User: The target is an HPr-rel-A system PqqD family protein from Thioalkalivibrio.

Target sequence: MSVSEESLALIPLPAAHVRAWGESVVVYDQRCGETHVLQPPLIDIFQALQEGPMTPATLFEYLEQRYDATEGDLVDAMQAGLSQLRQHDLIRVSPESRDA

Starting minibinder: PPGFELSARLLPDGRVLVRFRRDGRREVRFTVPPSDDAEENAEQIKEKLRRRTGVDSEELNRAVEELMEFLYEHELAA

The two are predicted to dock like this:
Amino acid sequence: MSVSEESLALIPLPAAHVRAWGESVVVYDQRCGETHVLQPPLIDIFQALQEGPMTPATLFEYLEQRYDATEGDLVDAMQAGLSQLRQHDLIRVSPESRDA
Amino acid sequence: PPGFELSARLLPDGRVLVRFRRDGRREVRFTVPPSDDAEENAEQIKEKLRRRTGVDSEELNRAVEELMEFLYEHELAA
Repeated sequence: MSVSEESLALIPLPAAHVRAWGESVVVYDQRCGETHVLQPPLIDIFQALQEGPMTPATLFEYLEQRYDATEGDLVDAMQAGLSQLRQHDLIRVSPESRDA
Repeated sequence: PPGFELSARLLPDGRVLVRFRRDGRREVRFTVPPSDDAEENAEQIKEKLRRRTGVDSEELNRAVEELMEFLYEHELAA
């Protein structure tokens, strides 16, 4: 059993449905009417993915440049943030590559 | 790392359903009464979070205020 590297992408969100303040973001999801508050590192994950889909490895490099944390702590924070975004259906995950 | 999840939505009867979770703890879920005033709802939410969870921080209080303003902006103004 192998784990393929995944591509992460934001759901489409109009600019009017996102508002930032300080280091937090509020997001309105018109699909279900839910409003979410996102905090660091979620806001940095959100900003990175606004530039386009990327792998977890690329995302980690982005976050590493912005935070002075141990590698293990940063990995844990990133995984927790991605889990939170998936749980709220704010990102989609697809295989980037497959070995046939 | 931040230790909370916060979200809300407007129920059909006008109440606001709030969901709050701290890392490693059970989700706290409650409603506040209907109001035409997002600030009134925000104050009620902050009070219930304080009483039910003991959490009272500037970061959480600001998040509640922004959450309710944005919710009202998109649910009631549209």

Advisor: Every structure and effect described here comes from computational prediction rather than measurement.

User: Claim: a binder with Leu49→Ile, Glu59→Arg, Glu65→Asp and Phe70→Leu binds about as well as the starting design. True or false?

Advisor: False; it is predicted to bind better and becomes the template for further replacements. In the binder's second helix, Phe70 spreads across target His17, Val18, Arg19, Val26, Val27, Tyr28 and Thr35, while leucine keeps to the hydrophobic Val26, Val27 and Tyr28. Arg59 gives up a hydrogen bond to target Gln39, and positions 49 and 65 make no lasting contact. Leucine may fit that patch more neatly, but its effect is not isolated.

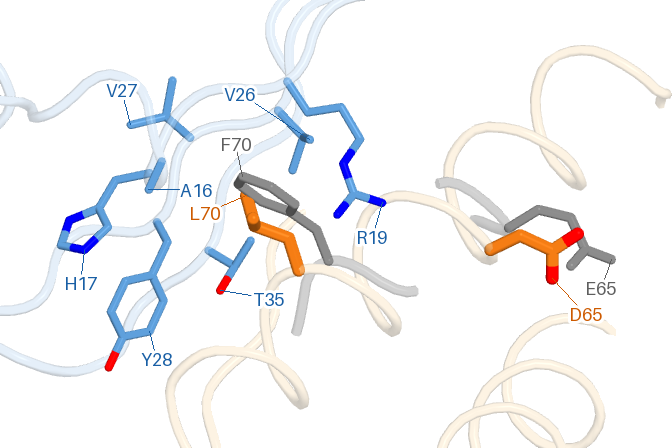
Phe70→Leu and Glu65→Asp with target Val26, Val27 and Tyr28; old side chains are gray, new ones orange and target residues blue. In every panel, a dashed line is a polar contact in that particular model; the description keeps to bonds found in a majority of the models.

User: Do Gly3→Ser, Leu10→Ile and His74→Gln reduce affinity?

Advisor: No, predicted affinity increases, and this candidate becomes the template. Near the end of the second helix, Gln74 keeps histidine's hydrogen bond to the target's Ala16 backbone and adds one to His17, plausibly because its flexible amide can reach both. Ser3 only grazes the target, and Ile10 stays clear. Elsewhere, binder Leu70 and Leu71 gain contact with target Arg19 and Thr35, respectively, while Glu66 loses a salt bridge to Arg19.

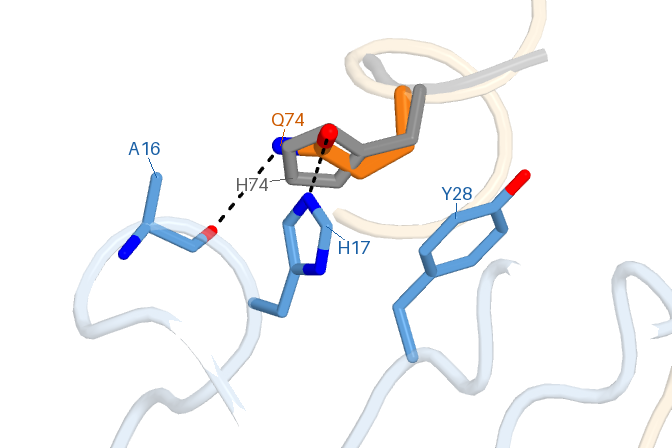
His74→Gln with target Ala16, His17 and Tyr28.

User: Is the effect of Ala8→Gln, Arg9→Leu, Leu67→Gly and Glu73→Tyr positive, negative or null?

Advisor: Strongly negative in the prediction, with no reliable bound arrangement. In the template, Ala8 in the first strand pairs backbones with target Thr35, while Arg9 and Glu73 form salt bridges with target Glu34 and Arg19. Removing both charges, along with the Leu67 side chain that covers target Val26, Thr35 and Val37, probably undermines strand and helix together.

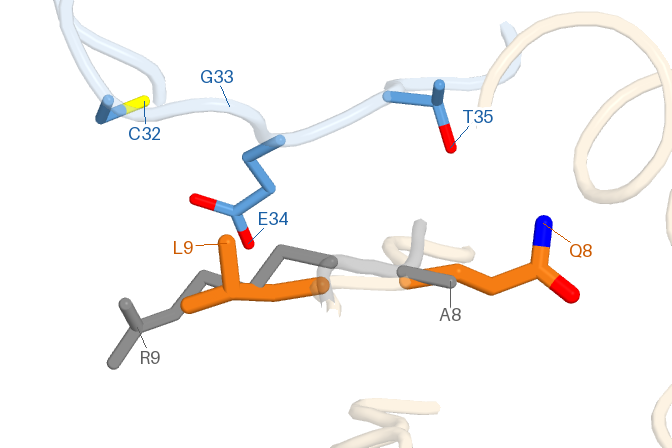
Arg9→Leu and Ala8→Gln with target Glu34 and Thr35.

User: Claim: Glu66→Ala, Leu70→Phe, Leu71→Ala and Leu76→Ala leave binding about equal. True or false?

Advisor: True, predicted binding is about equal, so the template stays. Phe70 reaches target His17 and Val18 again, while the shorter Ala71 loses target Tyr28. Ala66 still meets target Trp21, and position 76 stays off the interface. Gains and losses may cancel, and position 70 appears to accept either leucine or phenylalanine.

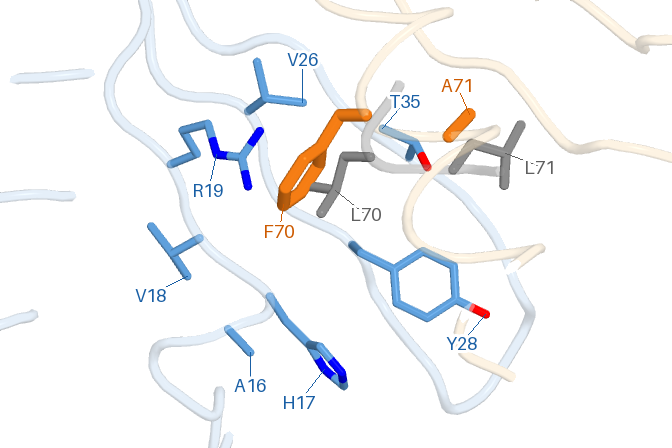
Leu70→Phe and Leu71→Ala with target His17, Val18, Tyr28 and Thr35.

User: Do Ser7→Arg, Gln74→Trp and Glu75→Arg reduce affinity?

Advisor: Yes, predicted affinity falls sharply. Trp74 covers more surface but loses the hydrogen bond to target His17, and Arg75 abandons glutamate's bond to target Tyr28. Arg7 gains a salt bridge with target Glu34 and a hydrogen bond to His88. The polar bonds at the helix end may matter more than these additions.

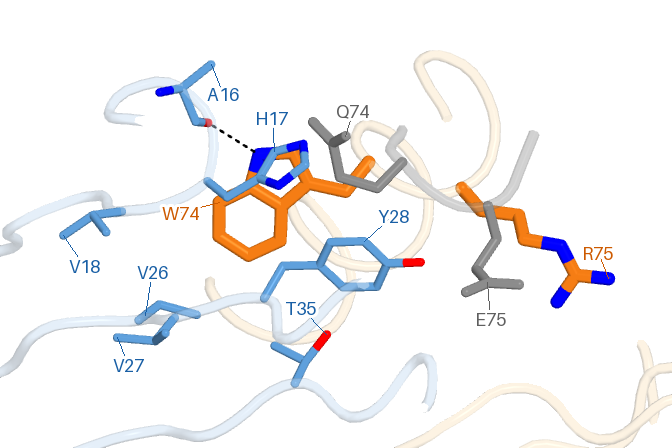
Gln74→Trp and Glu75→Arg with target Ala16, His17 and Tyr28.

User: Is the effect of Ala38→Pro, Arg62→Asp and Glu66→Gly positive, negative or null?

Advisor: Essentially null, as modelled, so none is kept. Contacts rearrange around target Trp21: Asp62 hydrogen-bonds to it where arginine rests against it, Gly66 nearly lets go, and binder Glu69 moves in. This edge seems adaptable. Position 38, in the first helix, makes no regular contact.

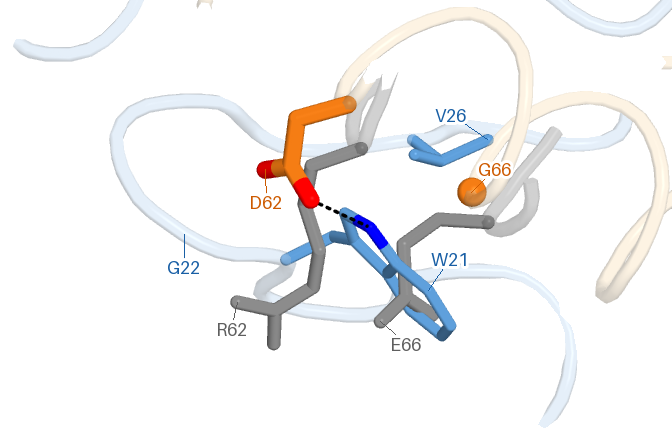
Arg62→Asp and Glu66→Gly with target Trp21 and Val26.

User: Claim: the candidate with Ser7→His, Ala8→Thr and Arg9→His matches the template. True or false?

Advisor: False; it is predicted to bind far worse and cannot be placed with confidence. In the template, Ser7 and Arg9 both hold target Glu34, flanking Ala8's backbone bond to Thr35. Mostly neutral histidine is a poor substitute for arginine's charge, and branched threonine may crowd the strand pairing.

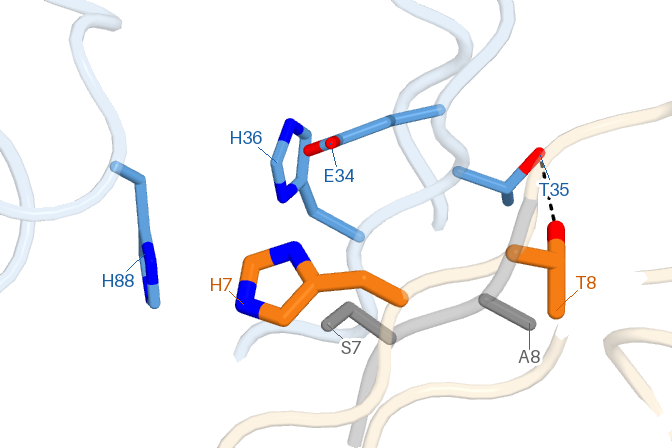
Ser7→His and Ala8→Thr with target Glu34, Thr35 and His36.

User: Do Ala8→Gln, Leu70→Trp and Glu75→Thr weaken binding?

Advisor: Yes, expected affinity drops steeply, and the bound position becomes uncertain. Glutamine may be too large beside target Thr35, tryptophan may overfill leucine's place on target Val26 and Tyr28, and threonine may be too short to bond with Tyr28 as Glu75 does. These possibilities cannot be separated here.

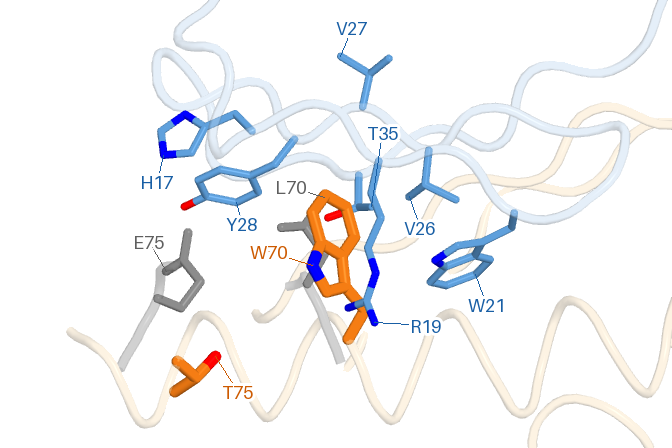
Leu70→Trp and Glu75→Thr with target Arg19, Val26 and Tyr28.

User: Are Phe4→Ile, Ala8→Leu, Arg9→Val and Ala63→Gly positive, negative or null for affinity?

Advisor: Strongly negative by prediction, with no dependable complex. Val9 cannot form arginine's salt bridge with target Glu34, and position 8 again grows at the strand pairing. The template's Phe4 rests on target Gln39 and its Ala63 on Val37, so those contacts may suffer too, especially as glycine tends to loosen helices.

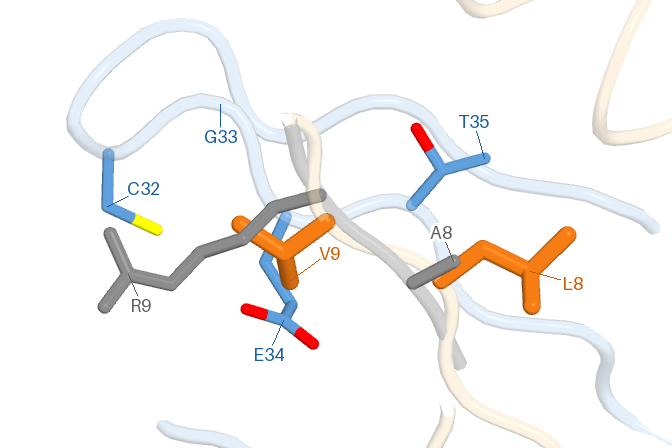
Arg9→Val and Ala8→Leu, laid onto the template's pose, with target Glu34 and Thr35.

User: Claim: Asn41→Tyr, Glu66→Gly and Glu69→Thr make little difference. True or false?

Advisor: False; predicted binding improves, and this candidate is the new template. Position 69 trades a salt bridge with target Arg19 for packing against Trp21, which Gly66 now only brushes. Binder Arg62 shifts to a backbone hydrogen bond with Trp21 and a salt bridge with target Glu23. Removing nearby glutamates may free that arginine, though Gly66 also appears in an earlier neutral candidate. Tyr41 lies off the interface.

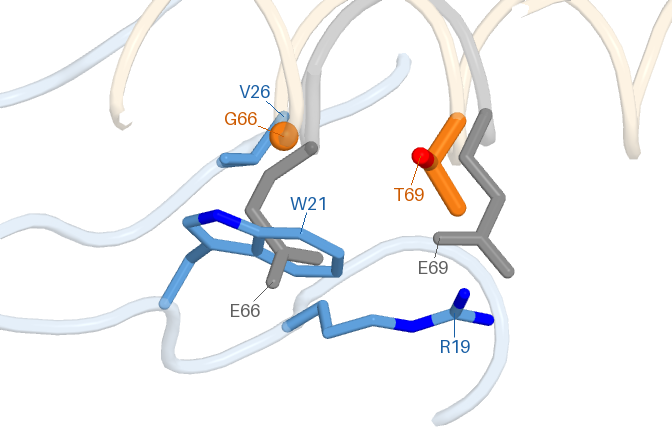
Glu66→Gly and Glu69→Thr with target Arg19, Trp21 and Val26.

User: Do Arg9→Lys, Ala63→Ser, Leu67→Phe and Leu71→Val reduce affinity?

Advisor: Yes, computed affinity is much lower, and no convincing binding mode emerges. The template's Ala63, Leu67 and Leu71 form a hydrophobic stripe over target Val37, Thr35 and Tyr28. A hydroxyl, a rigid ring and a shorter branch could spoil that fit, while lysine may not reproduce arginine's hold on target Glu34.

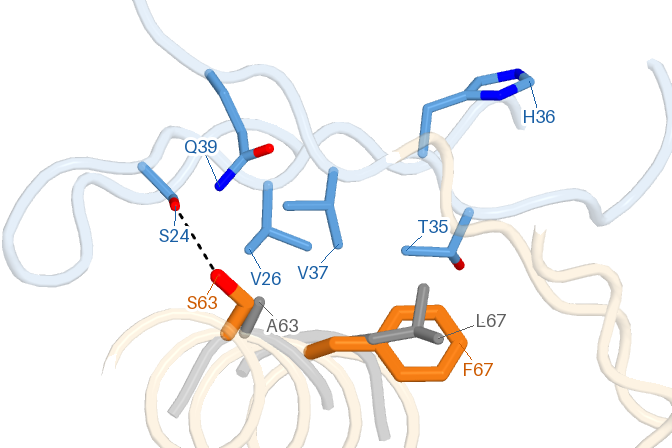
Leu67→Phe and Ala63→Ser with target Thr35 and Val37.

User: Is the effect of Arg59→Glu, Arg62→Glu and Leu67→Met positive, negative or null?

Advisor: About null in the prediction, and the template stays. Flexible, hydrophobic Met67 covers target Thr35 and Val37 as leucine does. Glu59 loses the hydrogen bond that Arg59 makes to target Gln39 in this template. Glu62 loses the salt bridge to target Glu23 but keeps the backbone bond with Trp21. Neither arginine seems essential.

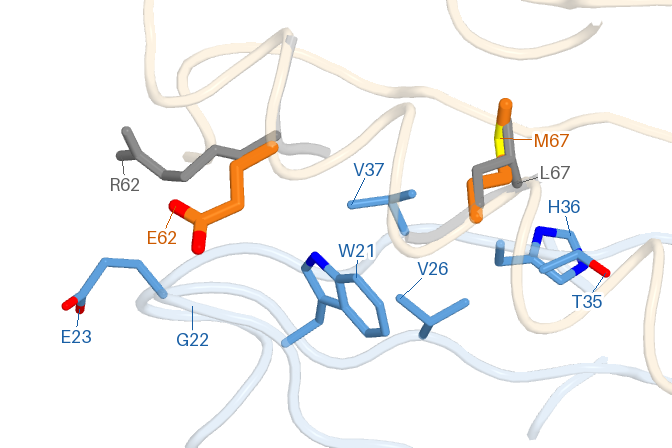
Leu67→Met and Arg62→Glu with target Trp21, Glu23, Thr35 and Val37.

User: Claim: with Arg59→Gly, Ala63→Lys and Leu67→Phe, binding stays about equal. True or false?

Advisor: False; modelled binding is far worse, without a trustworthy placement. Ala63 and Leu67 both sit against target Val37 in the template, where a long charged chain and an aromatic ring may not fit. Gly59 also removes the side chain that reaches target Gln39.

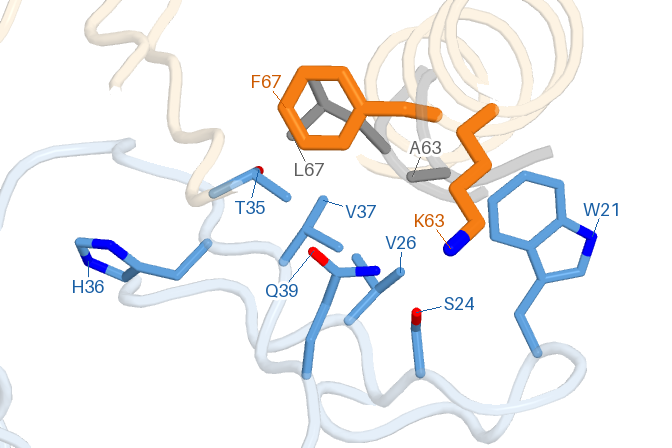
Leu67→Phe and Ala63→Lys with target Val26, Thr35 and Val37.

User: Do Phe4→Leu, Arg59→Tyr and Gln74→Tyr lower affinity?

Advisor: Yes, predicted affinity decreases greatly. Tyr74 keeps the bond to target Ala16 but loses the one to His17, and binder Leu71 slips off target Tyr28. Leu4 gains a backbone bond with target Gln39, and Tyr59 bonds to target Ser24 as well as Gln39. As with tryptophan, a large ring at 74 may disturb the helix end.

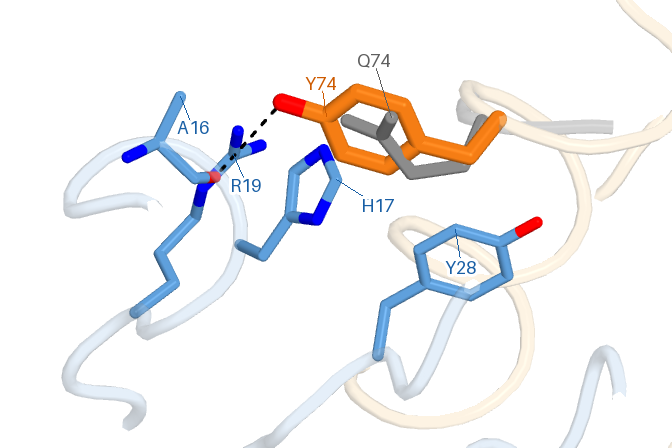
Gln74→Tyr with target Ala16, His17 and Tyr28.

User: Are Glu5→Val, Thr69→Trp and Glu75→Ile positive, negative or null together?

Advisor: Strongly negative, as computed. Val5 gains packing against target His88, and Trp69 reaches target Arg19 as well as Trp21. However, nonpolar Ile75 loses the hydrogen bond to target Tyr28. Binder Leu71 also leaves Tyr28, and Gln74 loses its bond to target Ala16, suggesting that the whole helix end loosens.

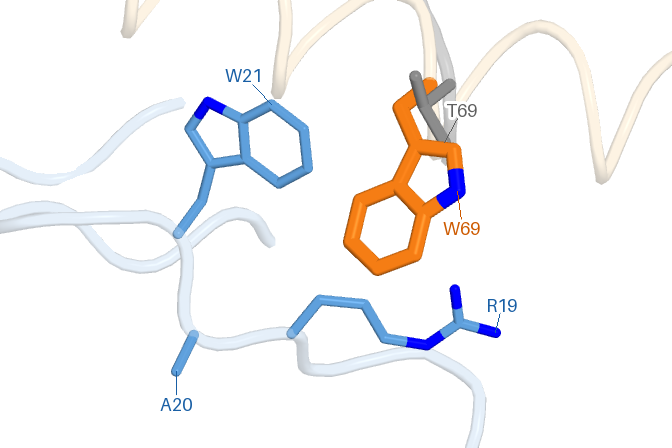
Thr69→Trp with target Arg19 and Trp21.

User: Claim: Ser7→Ala, Ala8→Gly, Asp65→Asn and Leu67→Ala leave affinity about unchanged. True or false?

Advisor: False; this candidate is predicted to bind worse. Lacking a hydroxyl, Ala7 loses the hydrogen bond to target Glu34, and binder Arg9's salt bridge goes too. Ala67 scarcely reaches target Thr35 and Val37, while position 65 still just skims target Trp21. Gly8 retains the backbone bond, so the loss probably reflects weaker side-chain contacts.

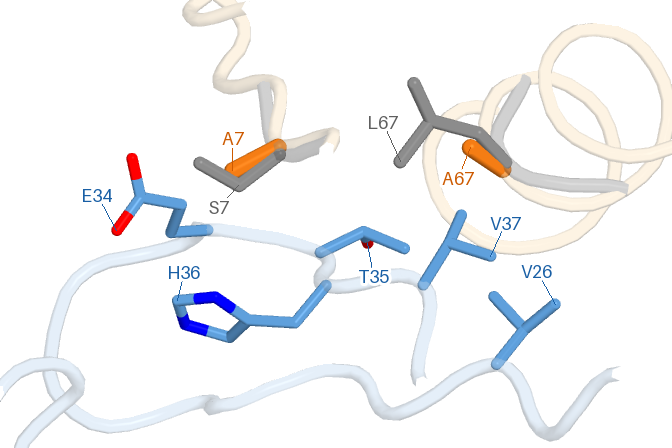
Ser7→Ala and Leu67→Ala with target Glu34, Thr35 and Val37.

User: Do Leu70→Phe, Leu71→His and Glu75→Arg reduce affinity?

Advisor: Yes, a large decrease is predicted. Phe70 broadens its contacts and His71 adds a hydrogen bond to target Thr35, but Arg75 again loses target Tyr28, and binder Ala63 leaves target Val37. Since Phe70 is tolerated in an earlier candidate, losing Glu75 or putting polar histidine in the hydrophobic stripe is the likelier cause.

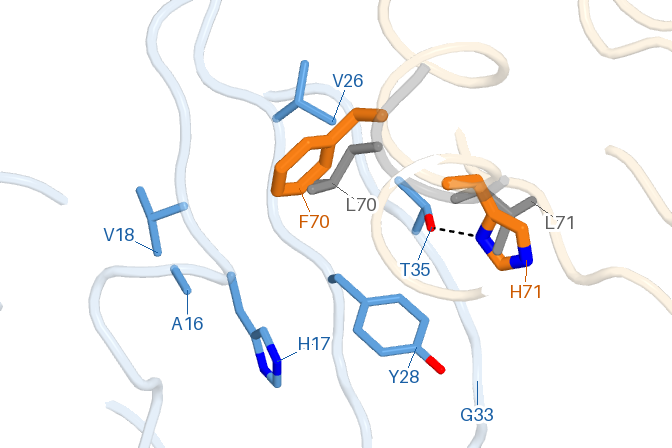
Leu70→Phe and Leu71→His with target Val26, Tyr28 and Thr35.

User: Is the effect of Arg9→Ser, Arg62→Leu and Leu67→Tyr positive, negative or null?

Advisor: The predicted effect is very negative, and the complex is too uncertain to read. The replacements remove the charges that pair with target Glu34 and Glu23 and put a polar ring where leucine meets target Thr35 and Val37. Position 62 tolerates other residues, so suspicion falls more on 9 and 67.

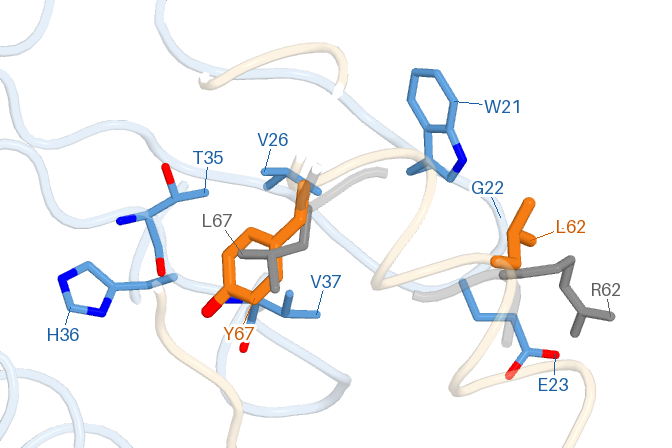
Leu67→Tyr and Arg62→Leu with target Trp21, Glu23, Thr35 and Val37.

User: Claim: a candidate with Pro1→Gly, Asp23→Pro, Leu67→Val and Gln74→Pro binds like the template. True or false?

Advisor: False; it is expected to bind far worse. Pro74 loses target Ala16, His17 and Tyr28, and neighbouring Glu75 also releases Tyr28, consistent with proline disrupting the helix. Val67 still meets target Thr35 and Val37, and the binder's loop positions 1 and 23 remain off the interface.

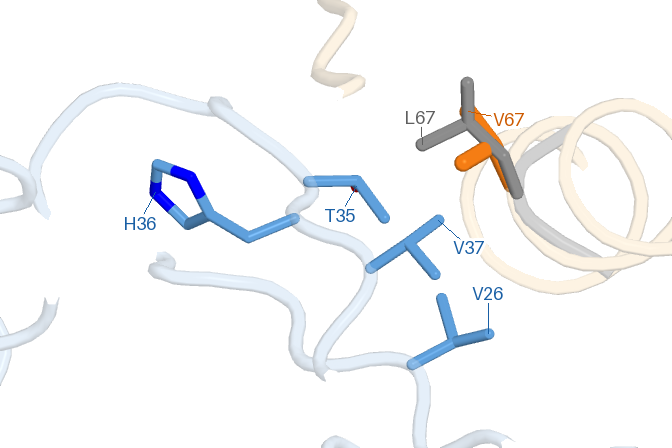
Leu67→Val with target Thr35 and Val37.

User: Which design comes out best overall?

Advisor: The template completed by Asn41→Tyr, Glu66→Gly and Glu69→Thr, which is predicted to bind far better than the start. It also carries Gly3→Ser, Leu10→Ile, Leu49→Ile, Glu59→Arg, Glu65→Asp, Phe70→Leu and His74→Gln.

Its sequence: PPSFELSARILPDGRVLVRFRRDGRREVRFTVPPSDDAEEYAEQIKEKIRRRTGVDSERLNRAVDGLMTLLYEQELAA

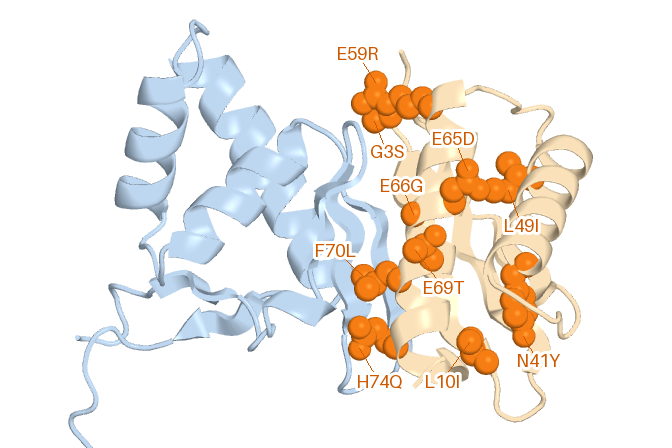
The final complex, with the target pale blue, the binder pale orange and side chains that differ from the start as orange spheres.

User: What does this target want from a binder?

Advisor: The predictions favor a paired strand beside a closely fitted helix, though the replacements come in groups, so each preference is an inference. On the strand, binder Leu6 and Ala8 bond to the backbone of target Val37 and Thr35. Position 8 is best kept small, with Ser7's hydroxyl and Arg9's charge holding target Glu34.

Along the helix, they favor alanine at 63, leucine or methionine at 67, and hydrophobic residues at 70 and 71, covering target Val26 to Tyr28, Thr35 and Val37. The helix end needs polar partners: Glu73 for target Arg19, Gln74 for Ala16 and His17, and Glu75 for Tyr28. Binder positions 59, 62 and 66 are more forgiving.

They disfavor enlarging Ala8, replacing Arg9 or Glu75, aromatic or tiny residues at 67, and large rings or proline at 74. Extra contacts elsewhere do not rescue predicted affinity in the candidates that lose hydrogen bonds at the helix end.